Researcher: The surface our minibinder covers on this protein adenylyltransferase spans helices, strands and loops, with hydrophobic patches bordered by acidic residues.

The target is MLTKKEIINLLKKELPYLKAIFGVKRIGLFGSFSKGIQREDSDVDIIVEFEKPIGLKFVELADYIENLLGRKIDILTPAGIKTIRIRKVAEDIEKSIIYV

The starting binder is QKYSKEEERIRRYKEIIARLIFRKLRKAEKSKDKEEALRIINKAIVFLEDIIEDIEEGGDDIAPEILKYTRELLKKVKRILEELQ

The predicted pose of the binder on its target:
Amino acid sequence: MLTKKEIINLLKKELPYLKAIFGVKRIGLFGSFSKGIQREDSDVDIIVEFEKPIGLKFVELADYIENLLGRKIDILTPAGIKTIRIRKVAEDIEKSIIYV
Amino acid sequence: QKYSKEEERIRRYKEIIARLIFRKLRKAEKSKDKEEALRIINKAIVFLEDIIEDIEEGGDDIAPEILKYTRELLKKVKRILEELQ
């Protein structure tokens, strides 16, 4: 089963490329993988922060990370998380964030 | 041919967005836990809002077509959220 440590290692290895090609400032995990409670069918929850808006490349980044991890993902930004109307959901996500 | 390449780009972006969103919608529909369904739907909404805001900031020629599609999906997902609450 894919683990938190394996995902972090893959993202660290790719970070120079992600910064150069997609303008990534920081990337990390949240949710079940960050907490170590993931299941075999759990999506990998990715948080990404950009230096500046990247437009349609954001869609390409989501696809790229899914291929990199070989696993379905959710992808959000810190700014997007702050727009979540249900405060309990937003707070749970924010508490679990781990940046690589 | 330029027009063919742009049409392929539009189809590709729509396919990726649709795959990511409908996968989440199916997972939320099958969930036995209302709080889990709300979490899934909220993440889908944030993803759509994030990409709309980013695309609006860009100057890509195909952005209007992608925005139209994405906004329609967002409206549908927001309606699902209202029904769950």

Modeller: The binder's first two helices make most of the contacts. All structures and binding effects here come from computation, not measurement. Each round is compared with the template, the best design so far.

Researcher: What does N42S do? In the binder's second helix, Asn42 only grazes target Ile84, Ile86 and Val89.

Modeller: It is predicted to boost binding and enters the template. Serine brushes the same residues, so the contacts offer no explanation.

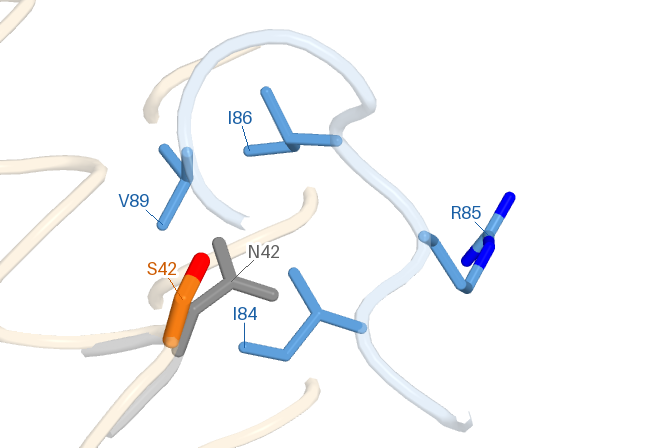
N42S near target Ile84, Arg85, Ile86 and Val89, with the old side chain gray, the new one orange and target residues blue. Only one of the repeated predictions is pictured each time, with dashes for its possible hydrogen bonds; the text follows the consensus of the predictions, so the two can differ.

Researcher: Next come K24H and L38F. Binder Lys24, in the first helix, forms a salt bridge with target Asp74, while Leu38, in the second, rests on target Ile86.

Modeller: Computed binding goes down sharply, so the template stands. Histidine hydrogen-bonds to Asp74 in place of the bridge, and phenylalanine still meets Ile86. Binder Arg12 also loses its bridge to target Asp63. Either mutation could be responsible.

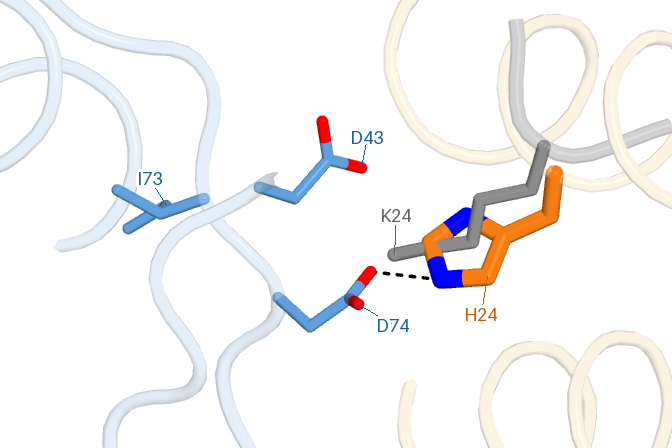
K24H with target Asp43, Ile73 and Asp74.

Researcher: And K24E alone, replacing that same lysine beside target Asp74?

Modeller: It is predicted to bind far worse and is dropped. Glutamate puts a negative charge near target Asp43 and Asp74, probably turning attraction into repulsion.

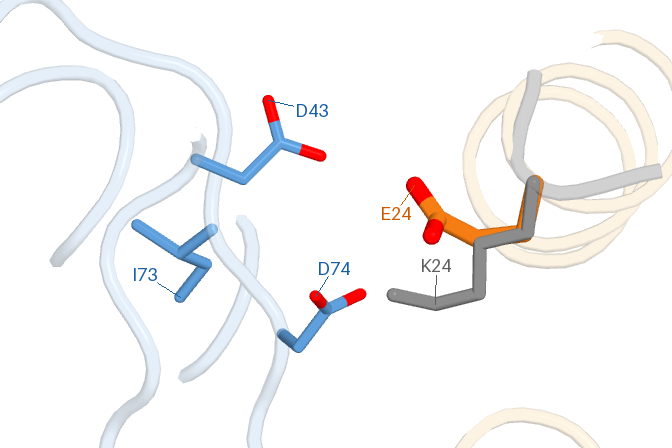
K24E beside target Asp43, Ile73 and Asp74.

Researcher: What about F47V? In the template's second helix, Phe47 lies against target Phe58, Ala62 and Ile75.

Modeller: That is computed to be unfavorable, so phenylalanine stays. Valine hardly reaches target Ile75 and Leu76, and likely leaves this hydrophobic patch underfilled.

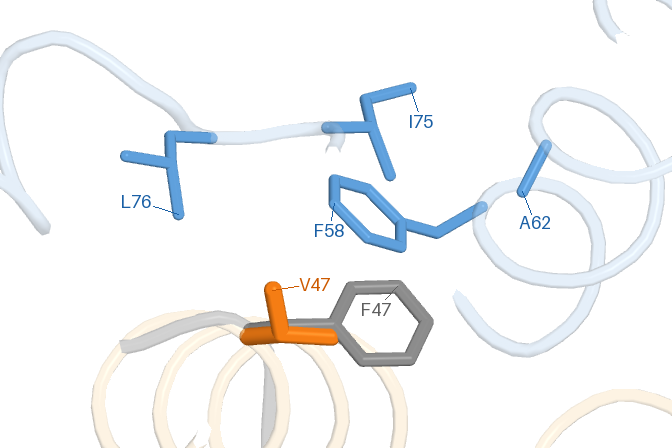
F47V among target Phe58, Ala62, Ile75 and Leu76.

Researcher: Now K43L with D60L. The binder's second-helix Lys43 touches target Phe30 and bridges to Asp45 and Asp74; its loop residue Asp60 touches target Leu56.

Modeller: Predicted binding is about the same, and neither is kept. Leu43 retains only contact with Asp74, and Leu60 has no stable partner. Binder Arg39 picks up a bridge to Asp45, which may compensate.

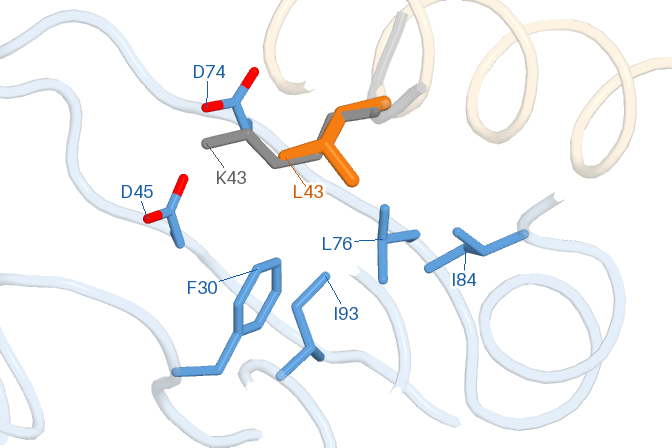
K43L with target Phe30, Asp45, Asp74, Leu76, Ile84 and Ile93.

Researcher: How does I16T fare? Ile16, in the binder's first helix, sits against target Val59 and Asp63.

Modeller: The design is less likely to bind, by the model, and is set aside. Threonine keeps only Val59, while binder Arg12 and Tyr13 lose their links to target Asp63 and Glu60, respectively. A smaller, more polar side chain probably covers this helix less well.

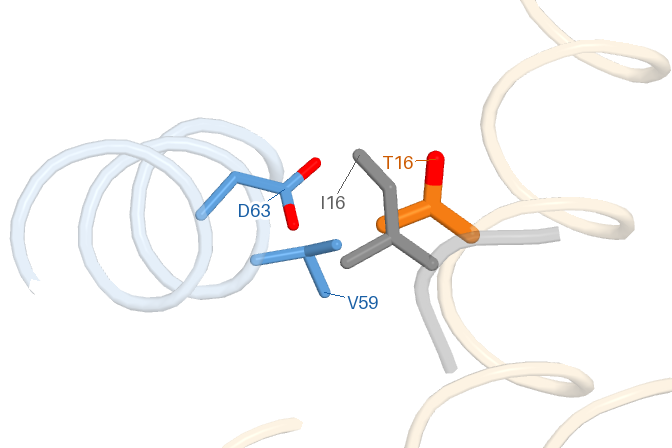
I16T facing target Val59 and Asp63.

Researcher: Take Y13F with K43R. The binder's first-helix Tyr13 covers target Leu56, Val59 and Glu60, hydrogen-bonding to the last, and Lys43 bridges to target Asp45 and Asp74.

Modeller: The pair is predicted to diminish binding, so both are discarded. Phenylalanine keeps the packing but lacks the hydroxyl for that hydrogen bond. Arginine keeps the bridges, though nearby contacts with target Ile84 and Ile86 disappear. The two effects cannot be separated.

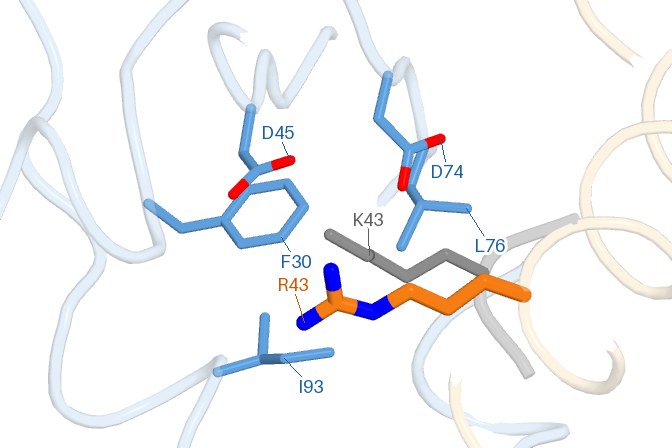
K43R with target Phe30, Asp45, Asp74, Leu76 and Ile93.

Researcher: What happens with V46Y? Val46, in the binder's second helix, nestles against target Leu76, Gly80 and Ile84.

Modeller: Computed binding drops steeply, and the template is unchanged. Tyrosine touches only Ile84, and the binder loses contacts with target Phe30, Ile86 and Val89. The ring is probably too large and pushes the helix away.

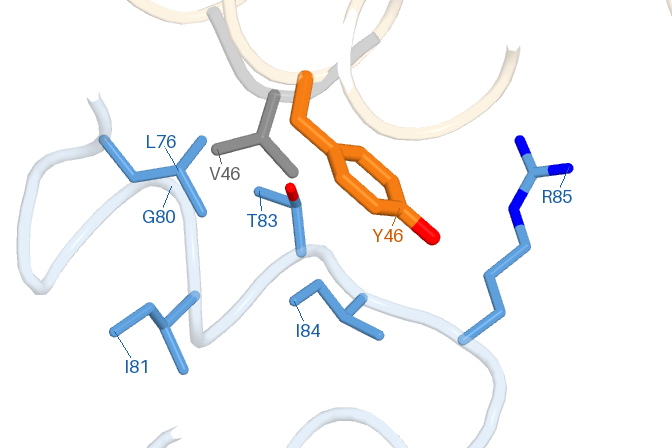
V46Y beside target Leu76, Gly80, Ile81, Thr83, Ile84 and Arg85.

Researcher: Then V46A with G58N? That is the same valine, plus a binder loop glycine with no lasting target contact.

Modeller: This design is predicted to bind better and becomes the template. Alanine keeps all of valine's partners, and binder Asp50 gains a hydrogen bond to the backbone of target Gly80. Asn58 bonds to the backbone of target Pro53 and touches Gly55. A closer helix fit, the new loop contact or both could account for it.

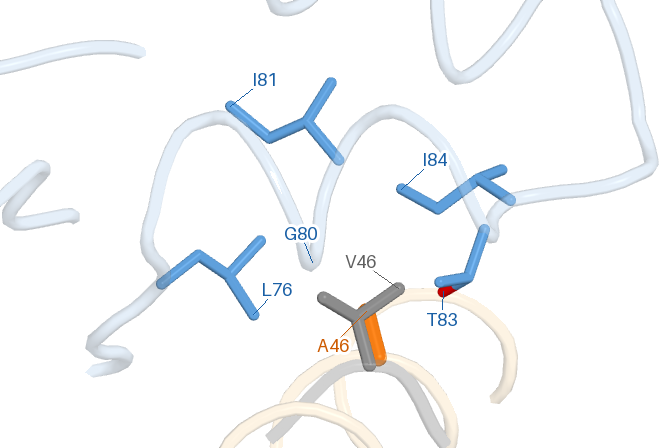
V46A against target Leu76, Gly80, Ile81, Thr83 and Ile84.

Researcher: E82D is in the binder's third helix, where Glu82 has no persistent contact with the target.

Modeller: Computed binding holds level, so it is not adopted. Aspartate forms a salt bridge with target Arg85, but an exposed pair at the edge may gain little over contact with water.

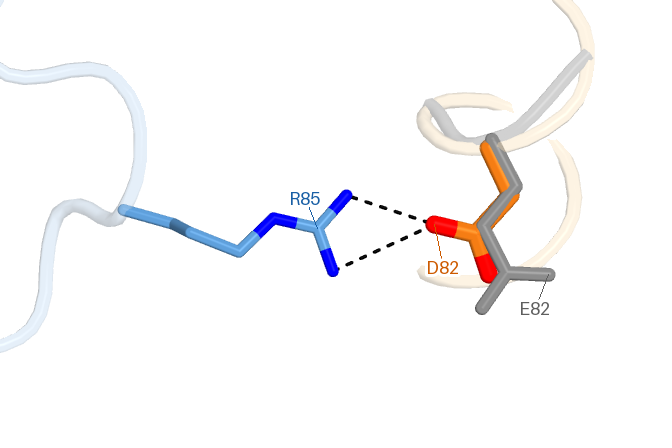
E82D near target Arg85.

Researcher: What of R19N and L20Y in the first helix? Binder Arg19 bridges to target Asp63 and Glu66, and Leu20 just brushes target Ala62 and Glu66.

Modeller: Together they are computed to be neutral, and the template stays. Asn19 loses touch with the target, while Tyr20 hydrogen-bonds to the backbone of target Ile75. Binder Arg23 trades target Glu66 for Asp43, which binder Lys24 also reaches. Gains and losses may cancel.

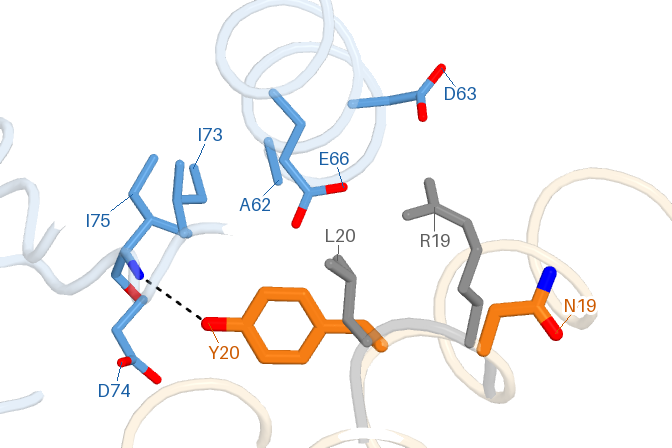
L20Y and R19N with target Ala62, Asp63, Glu66, Ile73, Asp74 and Ile75.

Researcher: And L38I, where the binder's leucine leans on target Ile86?

Modeller: It is predicted to bind about as well and is not carried forward. Isoleucine only skims target Ile86 and Val89, but binder Leu81 now meets Ile86, perhaps making up the difference.

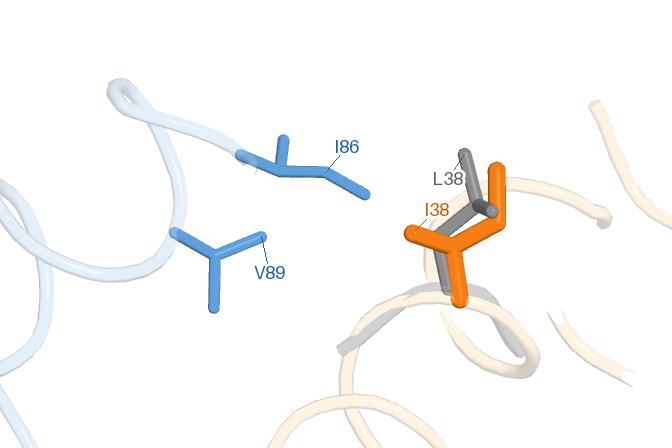
L38I near target Ile86 and Val89.

Researcher: Consider I55W. Late in the binder's second helix, Ile55 contacts target Gly55 and Leu56.

Modeller: Computed binding goes down, so isoleucine remains. Tryptophan keeps both contacts and adds a hydrogen bond to the Gly55 backbone, while binder Lys43 loses target Ile93. Its bulk may shift the helix, though the contacts give no clear cause.

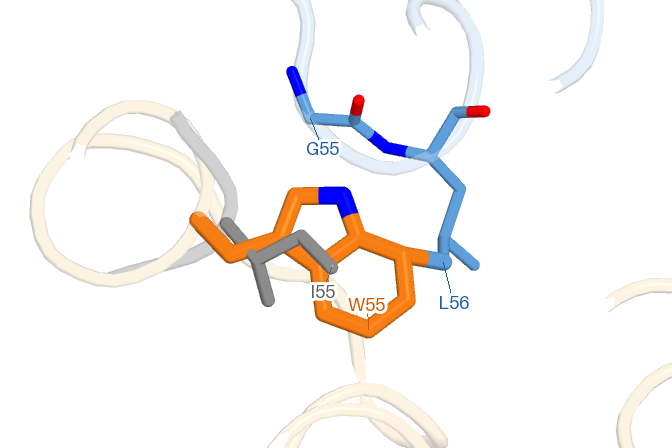
I55W against target Gly55 and Leu56.

Researcher: Next door is D54Q. Binder Asp54 lies along the target loop of Pro53, Ile54 and Gly55, hydrogen-bonding to the backbone of the latter two.

Modeller: This is computed to be favorable and joins the template. Gln54 maintains hydrogen bonds to that backbone and also reaches target Phe50 and Phe58. A longer, uncharged side chain plausibly suits these aromatic surroundings while still satisfying the loop.

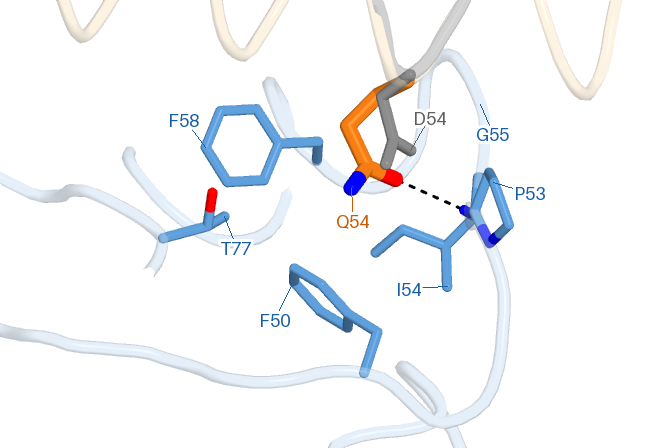
D54Q with target Phe50, Pro53, Ile54, Gly55, Phe58 and Thr77.

Researcher: What if Q54Y replaces that glutamine, between the target loop and the phenylalanines?

Modeller: It is predicted to diminish binding, so glutamine stays. Tyrosine touches target Phe50, Pro53 and Thr77 but gives up Phe58 and the hydrogen bond to Ile54. Binder Asn58 also loses its bond to Pro53. The rigid ring seems to fit the loop less well.

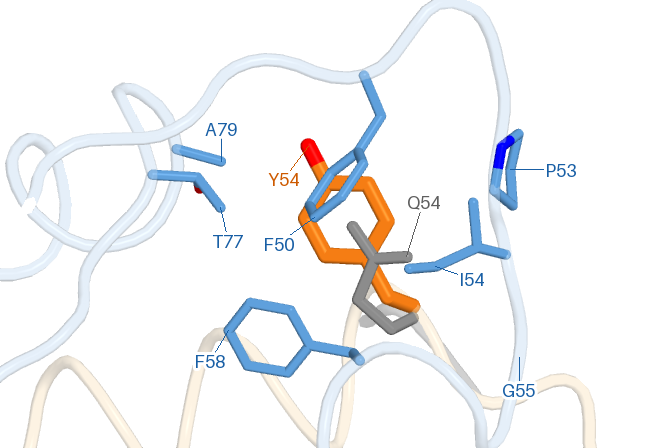
Q54Y with target Phe50, Pro53, Ile54, Gly55, Phe58, Thr77 and Ala79.

Researcher: How about E57Q? Glu57 ends the binder's second helix and rests on target Pro53.

Modeller: By the model, it is about as likely to bind, and the template keeps glutamate. Glutamine touches the same proline, suggesting that charge matters little here.

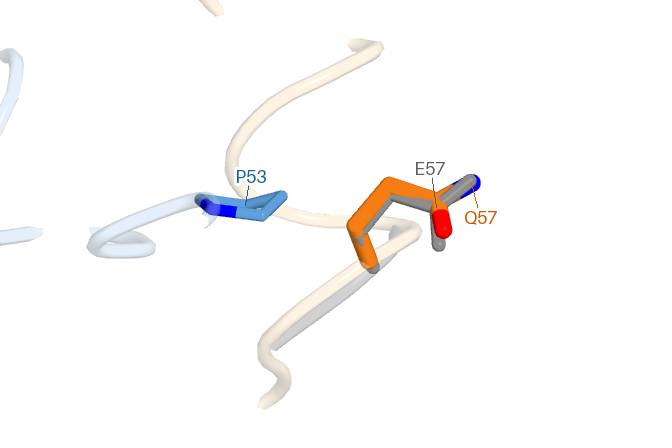
E57Q beside target Pro53.

Researcher: Now I51V with I62R. The binder's second-helix Ile51 meets target Phe58 and Val59, and its third-helix Ile62 meets target Leu56.

Modeller: Predicted binding hardly moves, and neither is retained. Valine keeps both partners. Arginine makes no lasting contact, but binder Ala63 now touches Leu56, possibly standing in for it.

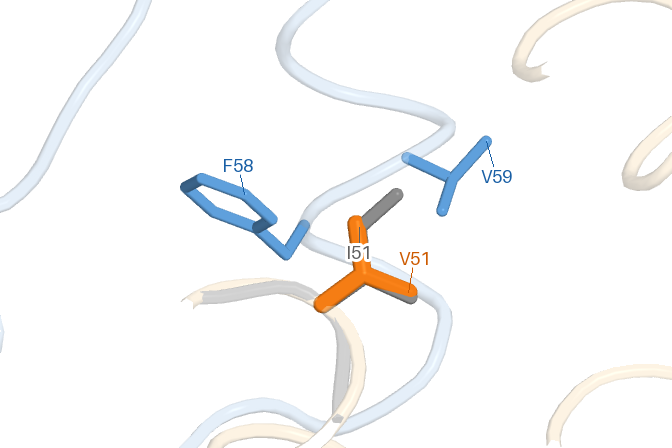
I51V facing target Phe58 and Val59.

Researcher: What does K24M do to the binder lysine that pairs with target Asp74?

Modeller: Computed binding is essentially unchanged, so lysine stays. Methionine forms no salt bridge and scarcely contacts Asp74. The bridge therefore looks dispensable, which points to repulsion as glutamate's problem. Its loss alone is also unlikely to explain the K24H and L38F result.

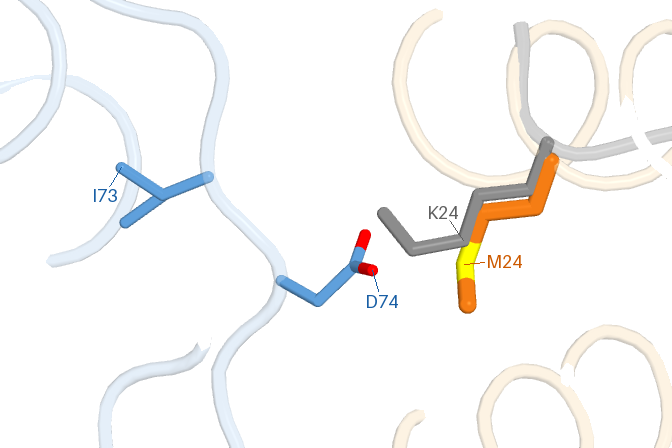
K24M near target Ile73 and Asp74.

Researcher: And R39Y? Arg39, in the binder's second helix, lies against target Val89.

Modeller: It is predicted to leave binding much as it was and is not taken up. Tyrosine keeps Val89 and adds target Ile93, but that extra packing apparently offers no net advantage over arginine.

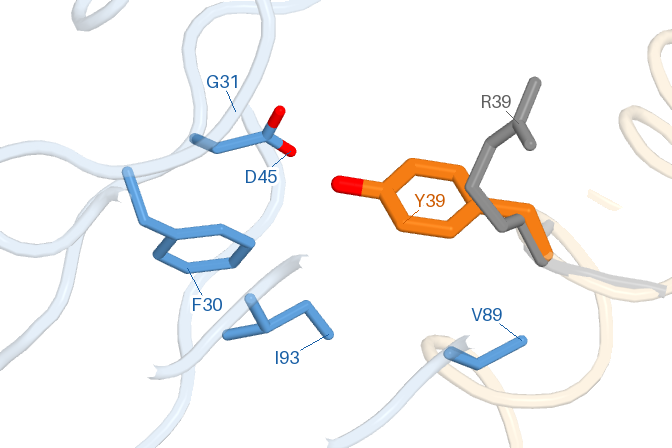
R39Y with target Phe30, Gly31, Asp45, Val89 and Ile93.

Researcher: Which design comes out best overall?

Modeller: The one carrying N42S, V46A, G58N and D54Q. It is predicted to bind far better than the start, and its modelled interface is confident.

Its sequence is QKYSKEEERIRRYKEIIARLIFRKLRKAEKSKDKEEALRIISKAIAFLEDIIEQIEENGDDIAPEILKYTRELLKKVKRILEELQ

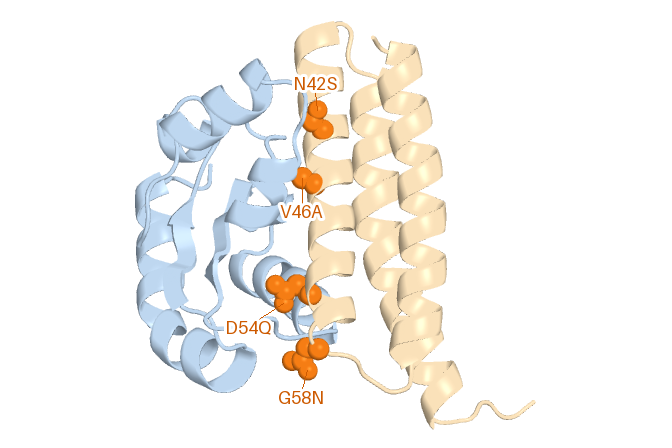
The whole final complex, with the target pale blue, the binder pale orange and side chains that differ from the start as orange spheres.

Researcher: So what does this target want from a binder?

Modeller: The predictions favor hydrophobic cover for the target helix bearing Leu56, Phe58, Val59 and Ala62. The binder supplies it through Tyr13, Ile16 and Ile17, an aromatic Phe47, and aliphatic residues at 51 and 55. They favor a small side chain at binder position 46, facing target Gly80, and serine over asparagine at 42.

Polar binder residues engage the target's loop backbone: Asp50 at Thr77 and Gly80, and Gln54 and Asn58 along Pro53 to Gly55. Binder Lys24 and Lys43 complement the acidic patch around target Asp74, although designs with a neutral aliphatic residue at either position are predicted to bind similarly.

The predictions argue against a negative charge at binder position 24, large rings at 46, 54 or 55, and shrinking 16 to threonine or 47 to valine. An extra salt bridge or hydrogen bond does not by itself ensure better computed binding; fit across the surrounding interface seems to matter more.